# Side-chain changes in a minibinder against a putative Cytophagales phospholipid phosphatase

Target, a putative membrane-associated phospholipid phosphatase from Cytophagales (possibly one domain of it): MLETLIELDKELFFFLNGLHTSWLDSIMFWVSDKLIWIPFYAWLLYLIIKEYKWKSIIWLIGIGLAIAASDQILSGFMKPFFERYRPSRDPELEGLVHIVNGYTGGRYGFASSHAGNVFALAIFLYSLFKEKYKWIGWLFLWAGIVSYSRVYLGVHYPGDIIVGAVIGTSMGWLFYTLSDRVRRKYYPV

Starting binder, 64 residues: DSEATLAIIQFIASYPAYREAGEKLLEKFKKNGGKADKKIQEEIIKLMAIVVIPKMVISQSKDQ

The predicted pose of the binder on its target:
Amino acid sequence: MLETLIELDKELFFFLNGLHTSWLDSIMFWVSDKLIWIPFYAWLLYLIIKEYKWKSIIWLIGIGLAIAASDQILSGFMKPFFERYRPSRDPELEGLVHIVNGYTGGRYGFASSHAGNVFALAIFLYSLFKEKYKWIGWLFLWAGIVSYSRVYLGVHYPGDIIVGAVIGTSMGWLFYTLSDRVRRKYYPV
Amino acid sequence: DSEATLAIIQFIASYPAYREAGEKLLEKFKKNGGKADKKIQEEIIKLMAIVVIPKMVISQSKDQ
């Protein structure tokens, strides 16, 4: 069964990575590797601070811990433990992977920290703001687009994305719940 | 609360990139009698946002 899943993962990767054009190359590279999202992150943090003032410190710590935990599990443990080459780094796939601007990433890709971190942020902010901002659910589409760009650029298999998203969502939800318990302890009502 | 606030300021100062800002903030906190007035609170929140934003950026551009 594991071998079948690995082969299906490779087949899906080549299908998705093969859906490329010169103009989409530029878009996906910017979506994935540029610091283009800093204004977006700053705006999201501003919303937290605007709504919660001093109490926002609890949420900021919670977000930081959620992302750190997701990143440590995925990149700190899983990548070195499983040692699965990224498609862009696998010698057996040389010449078969669509590469953009020479970007190949690190050696091992199982599982994706990009996917984990964006989904951790998405679930945390969704849990915090779902009653305040109707649009907040669109963060999951955003997280999906960023994650898809990793497959497009040839640096992750879809399986890397799925596992990363599951772990990241779990950490985001866990640390939101813990942060809310801390908030209730120190700022009851 | 004052004790928690002191711990947060010391945490900020433990990062080399933010040590000077954290130490200045600690000085202001001590001069204010160990109380975090609104101005000190805003400075703490801004510094914590700077710590969180780099982690988000690292995750977006990290090749590892």
């Amino acid at each position: 069964m594991l071998e079948t899943l690995i082969e299906l993962d490779k087949e899906l990767f080549f299908f998705l990575n093969g859906l490329h054009t010169s103009w989409l190359d530029s878009i996906m590279f910017w979506v994935s590797d540029k610091l283009i999202w800093i204004p977006f992150y700053a705006w999201l943090l501003y919303l937290i601070i605007k709504e919660y003032k001093w109490k926002s410190i609890i949420w900021l710590i919670g977000i930081g811990l959620a992302i750190a935990a997701s990143d440590q599990i995925l990149s700190g443990f899983m990548k070195p433990f499983f040692e699965r080459y990224r498609p862009s780094r696998d010698p057996e796939l040389e010449g078969l992977v669509h590469i953009v601007n020479g970007y190949t990433g690190g050696r091992y890709g199982f599982a994706s920290s990009h996917a984990g971190n964006v989904f951790a942020l998405a679930i945390f902010l969704y849990s915090l703001f779902k009653e305040k901002y109707k649009w907040i659910g669109w963060l999951f589409l955003w997280a999906g687009i960023v994650s898809y760009s990793r497959v497009y650029l040839g640096v992750h298999y879809p399986g890397d994305i799925i596992v990363g998203a599951v772990i990241g969502t779990s950490m985001g939800w866990l640390f939101y719940t813990l942060s809310d318990r801390v908030r209730r302890k120190y700022y009851p009502v | 609360d004052s004790e928690a606030t002191l711990a947060i300021i010391q945490f900020i100062a433990s990062y080399p990139a933010y040590r000077e800002a954290g130490e200045k903030l600690l000085e202001k906190f001590k001069k204010n009698g160990g109380k975090a007035d609104k101005k000190i609170q805003e400075e703490i929140i801004k510094l914590m946002a700077i710590v969180v934003i780099p982690k988000m950026v690292i995750s977006q551009s990290k090749d590892q």

The site is largely helical, with a hydrophobic stretch that includes target I38, L45, W54, I57 and L60, and a polar region around target D71, R86 and H114. The binder meets it mainly through helix 3. All structures and outcomes here are computed rather than measured, and real binding may differ. Each round mutates the baseline, the best design up to that point.

## Round 1: I45Q+K55R

The I45Q+K55R binder is predicted to grip the target less tightly. In the starting design, binder I45 rests against target I49 and W54, while binder K55 only grazes the target. The mutant cannot be placed with confidence. A polar amide on a hydrophobic patch is a plausible cause, although the mutations are not tested separately. Neither is kept.

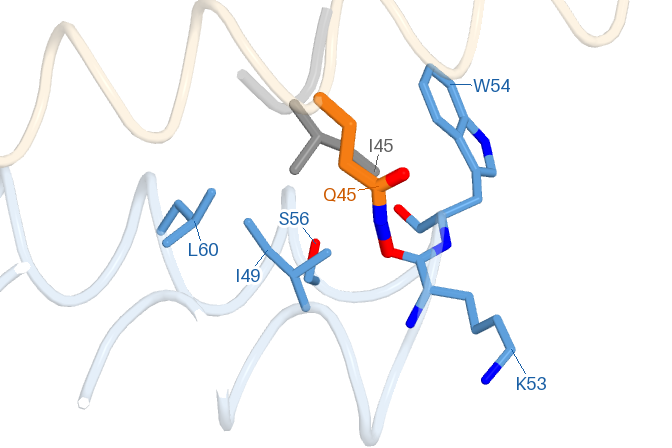
Binder mutation I45Q near target I49, W54 and L60, with the old side chain in gray, the new one in orange and target residues in blue. These views use one predicted model apiece and draw its polar contacts as dashes; only those that persist from model to model count as bonds in the text.

## Round 2: P54H+S59A+S61D+K62H

In the prediction, P54H+S59A+S61D+K62H greatly helps binding. Within helix 3, A59 packs against target D71 and N117, where serine only brushed N117. D61 gains a salt bridge to target K34, and H62 replaces the lysine's salt bridge to target D71 with a hydrogen bond and packing. Position 54 has no stable contact either way, but removing proline may steady the helix. Binder M48, V52 and I53 also gain hydrophobic contacts. The credit cannot be divided, and the whole set enters the baseline.

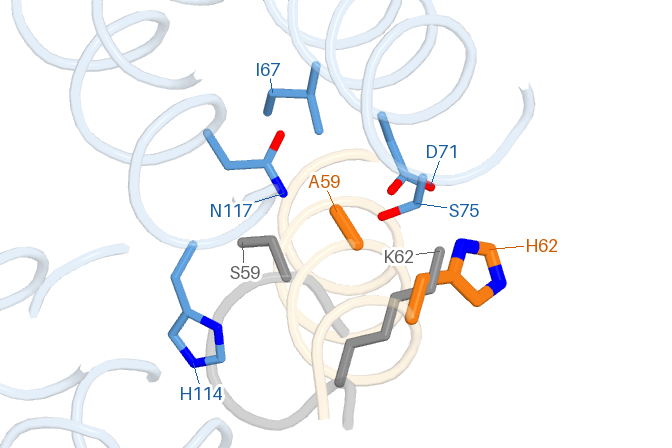
Binder mutations S59A and K62H with target D71, H114 and N117.

## Round 3: M48W+A59N

M48W+A59N pushes predicted binding downward. W48 retains the methionine's contacts with target I57 and L60 and reaches I61, but binder I8 and I45 lose target I57, and I45 also loses L60. The bulky ring may displace its neighbors. N59 keeps target D71 but gives up N117. The baseline is unchanged.

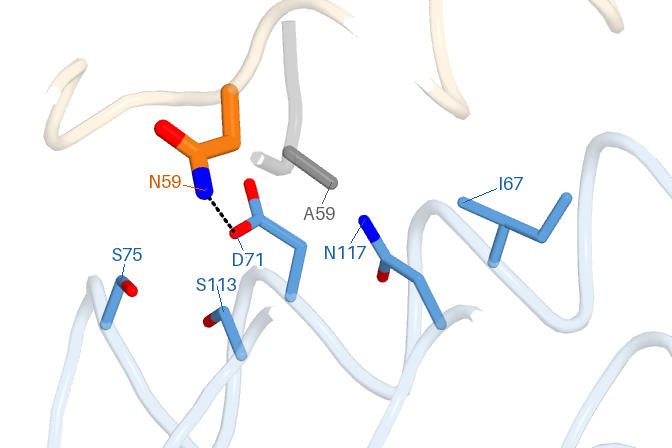
Binder mutation A59N beside target D71, S113 and N117.

## Round 4: T5V+Q41M+I53S+D61S

The T5V+Q41M+I53S+D61S form is expected to hold the target far less tightly, and it has no reliable pose. Binder I53 normally lies against target I38, Y41, A42 and L45, a surface that small, polar serine would cover poorly. D61S also removes the charge paired with target K34. These are likelier causes than the changes at binder T5 and Q41, both beside target W54. The set is discarded.

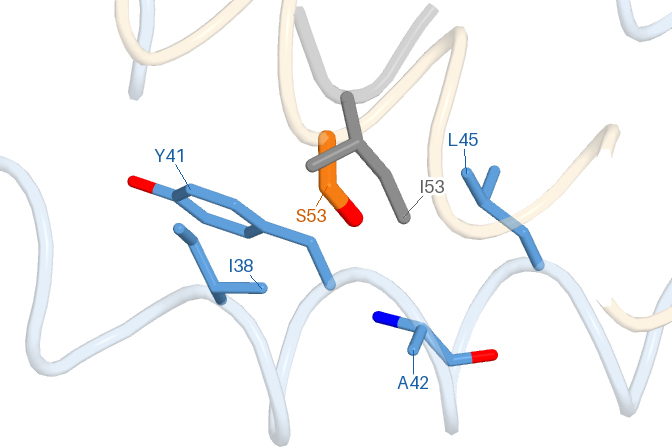
Binder mutation I53S facing target I38, Y41, A42 and L45.

## Round 5: I45N+M48A+A49R+I53Q

As modelled, I45N+M48A+A49R+I53Q badly hurts binding. Binder I45, M48 and I53 cover much of the hydrophobic stretch, from target I38 to L60. Here two become polar and one is truncated, while A49R brings a long, charged side chain close to target L45, I49 and L60. No convincing complex emerges, probably because so much nonpolar packing is removed at once. The baseline stands.

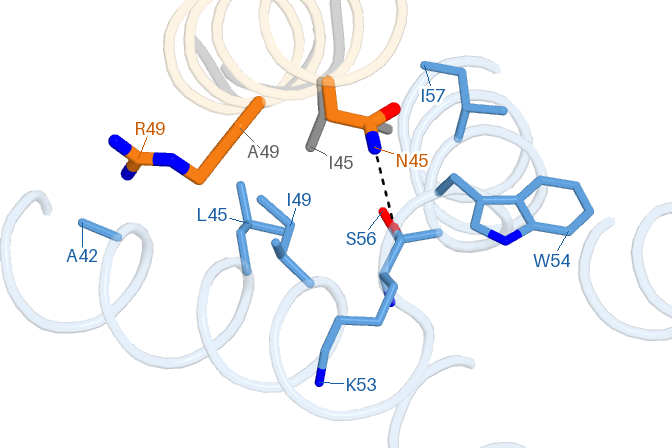
Binder mutations I45N and A49R near target L45, I49, W54 and I57.

## Round 6: K55M+D61E

K55M+D61E moves predicted binding upward. Binder K55 lies against target G64 and A68, whereas M55 contacts only G64. E61 preserves the salt bridge to target K34 without the aspartate's packing. The contacts alone do not explain the gain. Methionine may suit this uncharged surface better, and glutamate generally favors helices more than aspartate does. Both are carried forward.

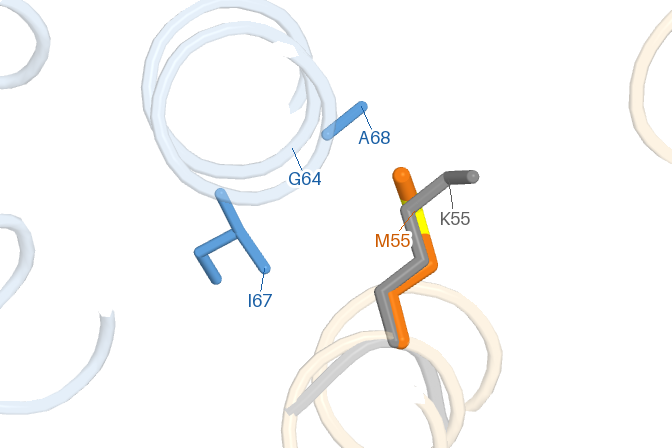
Binder mutation K55M beside target G64, I67 and A68.

## Round 7: I44V+I45N+H62M+D63N

The predicted grip of the I44V+I45N+H62M+D63N binder is much weaker, and its placement is uncertain. In the baseline, binder D63 forms salt bridges with target K79, R86 and R150 and hydrogen bonds with S112, H114 and H156. Asparagine is similar in shape but lacks the charge this basic pocket appears to favor. M62 cannot reproduce the histidine's hydrogen bond to target D71, and the changes at binder 44 and 45 reduce the nonpolar surface offered to target W54. Any of these could contribute, and none is kept.

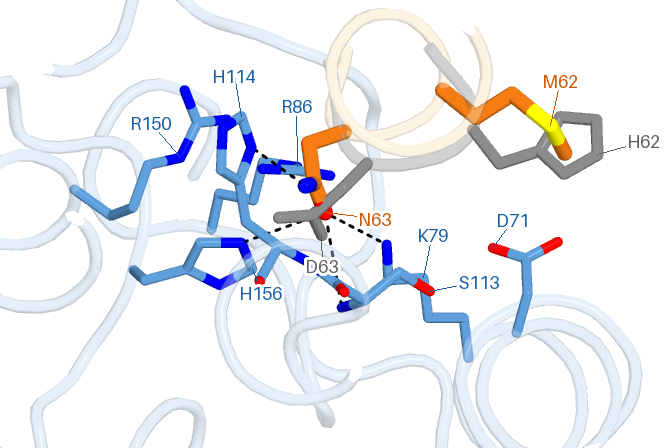
Binder mutations D63N and H62M among target D71, K79, R86, H114 and R150.

## Round 8: Q41D+I45A+H62N+Q64N

Q41D+I45A+H62N+Q64N appears very harmful to modelled binding. A45 only skims the patch around target I49, I57 and L60 that isoleucine covers. The shorter N64 still bonds to target Y103 but loses R86 and G106, and binder D63 loses its salt bridge to R86. D41 remains on target W54, and N62 still bonds to D71, adding a backbone bond to K79. New packing by binder I44 and A49 evidently does not compensate. The baseline is retained.

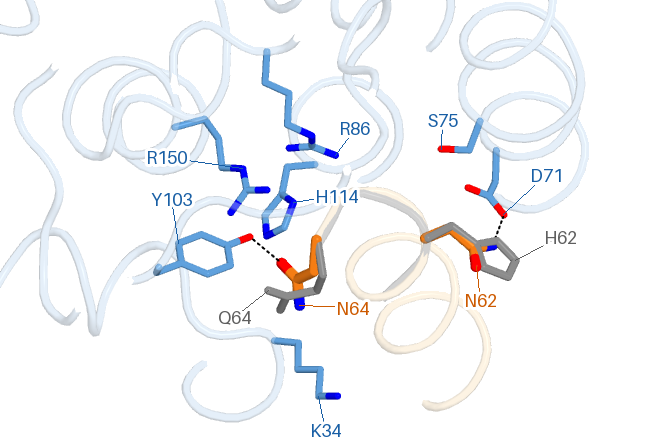
Binder mutations Q64N and H62N with target D71, R86 and Y103.

## Round 9: Q41R+I45W+A49R+E61K

Q41R+I45W+A49R+E61K drives computed binding sharply downward, leaving no trustworthy pose. E61K puts a positive charge where a salt bridge to target K34 stood. Arginines at binder 41 and 49 add charge along the hydrophobic stretch, and tryptophan, though nonpolar, may be too large for position 45. The individual effects are unresolved, and all are dropped.

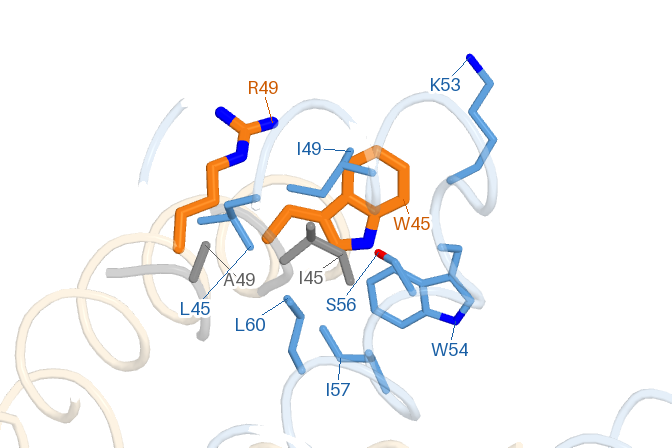
Binder mutations I45W and A49R near target L45, I49, W54 and L60.

## Round 10: A4P+T5V

The A4P+T5V binder is predicted to hold the target more tightly. Both positions lie early in helix 1. Position 4 has no persistent target contact, and V5 grazes target W54 just as threonine does, so the contacts do not account for the improvement. Proline may suit the start of the helix, and valine the nearby aromatic ring. The pair joins the baseline.

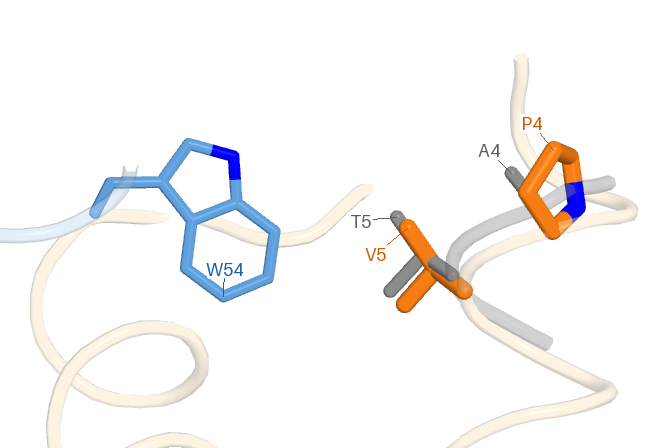
Binder mutations T5V and A4P with target W54.

## Round 11: V52I+H62F

V52I+H62F seems to hurt binding in the model. I52 keeps the valine's contacts with target L45 and L60 but loses I63. F62 has no polar group to offer target D71 and makes no lasting contact. Binder M56 also loses target L121 and its backbone bond to N117, and binder V57 loses L35, suggesting a shift in helix 3. Neither mutation is kept.

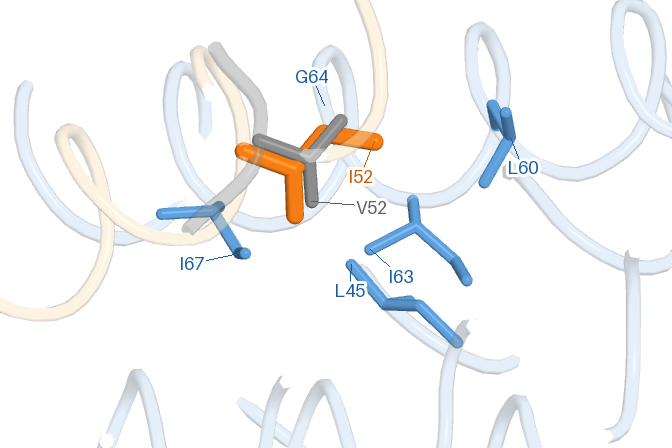
Binder mutation V52I among target L45, L60 and I63.

## Round 12: V5A+I44M

V5A+I44M lowers predicted binding. A5 loses the valine's light contact with target W54, while M44 packs against that ring as isoleucine does. Binder I45, though unchanged, loses target S56, I57 and L60, which may explain the decline. The baseline stays.

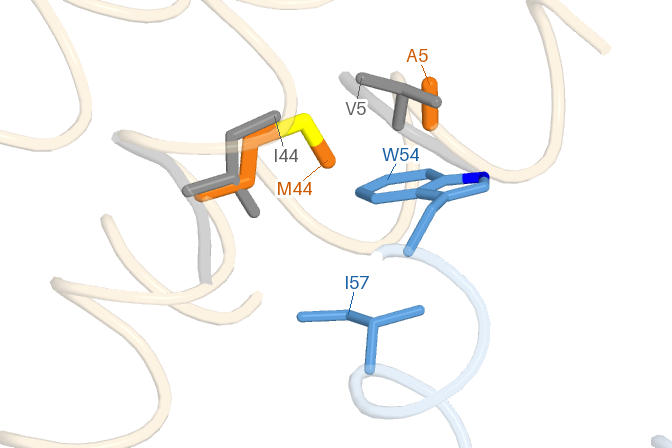
Binder mutations I44M and V5A near target W54 and I57.

## Round 13: Y18T+V57I

The Y18T+V57I form is expected to grip the target more firmly. Binder position 18 sits in a loop, without a stable target contact before or after. Binder I57 meets the same target residues as valine, K34, L35 and I38. Its extra carbon may fill that space better, but no new contact explains the gain and Y18T could act indirectly. Both enter the baseline.

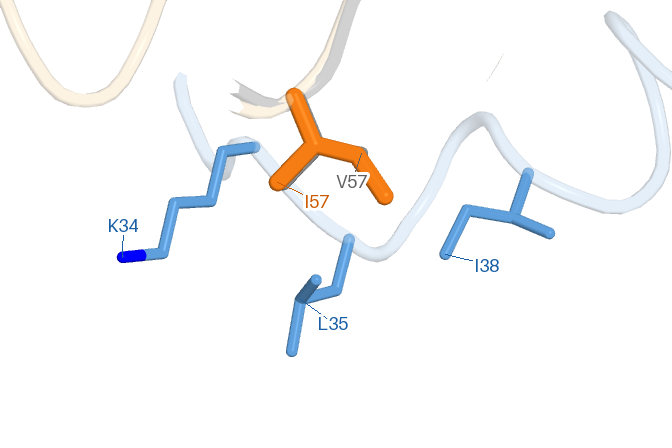
Binder mutation V57I against target K34, L35 and I38.

## Round 14: M48I+M56E+I57V+D63S

By prediction, M48I+M56E+I57V+D63S severely hurts binding. S63 retains backbone bonds to target R86 and R150 and its bonding to H114, but all of the aspartate's salt bridges disappear. E56 hydrogen-bonds to target Y41, yet loses N117 and L121 and places a charge against I67. Binder V57 keeps only target I38, while I48 preserves the methionine's partners. Positions 56 and 63 are the likeliest sources of the loss. The set is not kept.

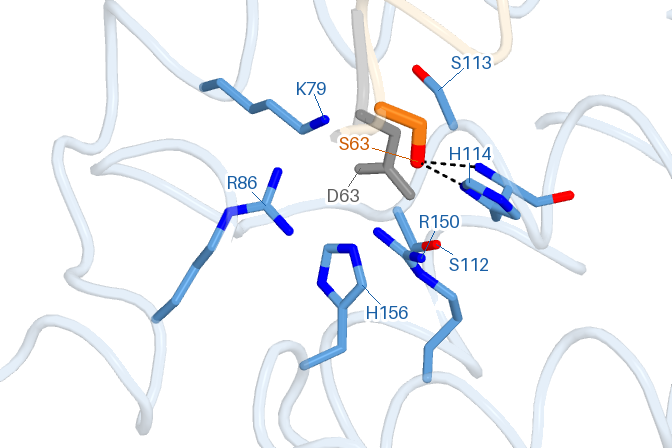
Binder mutation D63S among target K79, R86, H114 and R150.

## Round 15: A49V+A59G

A49V+A59G leaves predicted binding about where it is. V49 packs against target L45 and L60, which alanine only grazes. Conversely, G59 reduces the packing on target D71 and N117 to a light touch, and binder V52 loses target I63. The gains and losses may cancel. The baseline is unchanged.

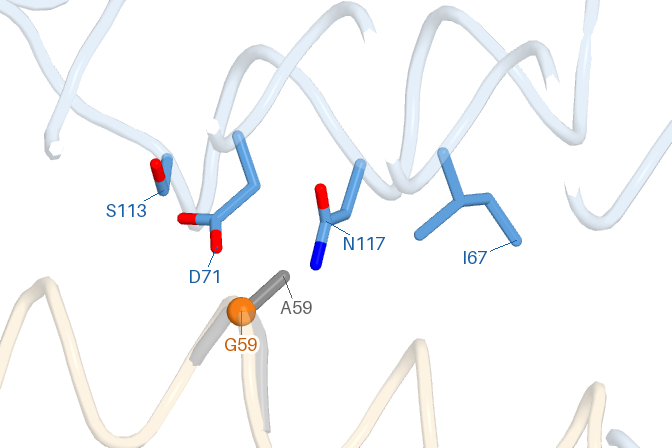
Binder mutation A59G beside target D71, S113 and N117.

## Final design

The best design comes from round 13 and is predicted to bind far better than the start, with a confidently modelled interface. It carries A4P+T5V+Y18T+P54H+K55M+V57I+S59A+S61E+K62H.

Final binder: DSEPVLAIIQFIASYPATREAGEKLLEKFKKNGGKADKKIQEEIIKLMAIVVIHMMIIAQEHDQ

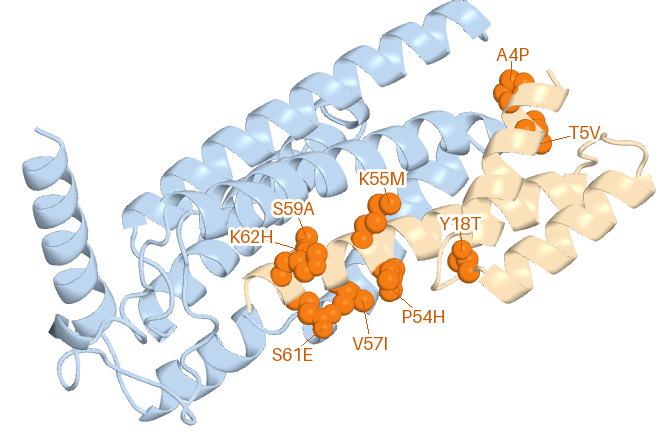
The final complex, with the target in pale blue, the binder in pale orange and side chains that differ from the start as orange spheres.

## What the predictions favor

Because every round combines mutations, preferences at single positions are inferences. The predictions favor a continuous nonpolar face of medium-sized side chains on helix 3. Binder I44, I45, M48 and V52, supported by I8 and Q41, cover the region around target W54, I57 and L60. Binder I53, M56 and I57 continue across target L35, I38, Y41 and L121, with M55 against G64.

At the binder's C-terminal end, the favored chemistry is mostly polar. D63 supplies a carboxylate to target K79, R86 and R150, an acid at binder 61 pairs with target K34, and H62 hydrogen-bonds to target D71. Binder Q60 bonds to target Y41 and N117, Q64 reaches R86, Y103 and G106, and the small A59 fits against D71 and N117.

The predictions argue against polar or charged replacements at binder 45, 53 and 56, alanine or tryptophan at 45 and 48, and arginine at 49. They also disfavor nonpolar residues at 62 and loss of the negative charge at 61 or 63.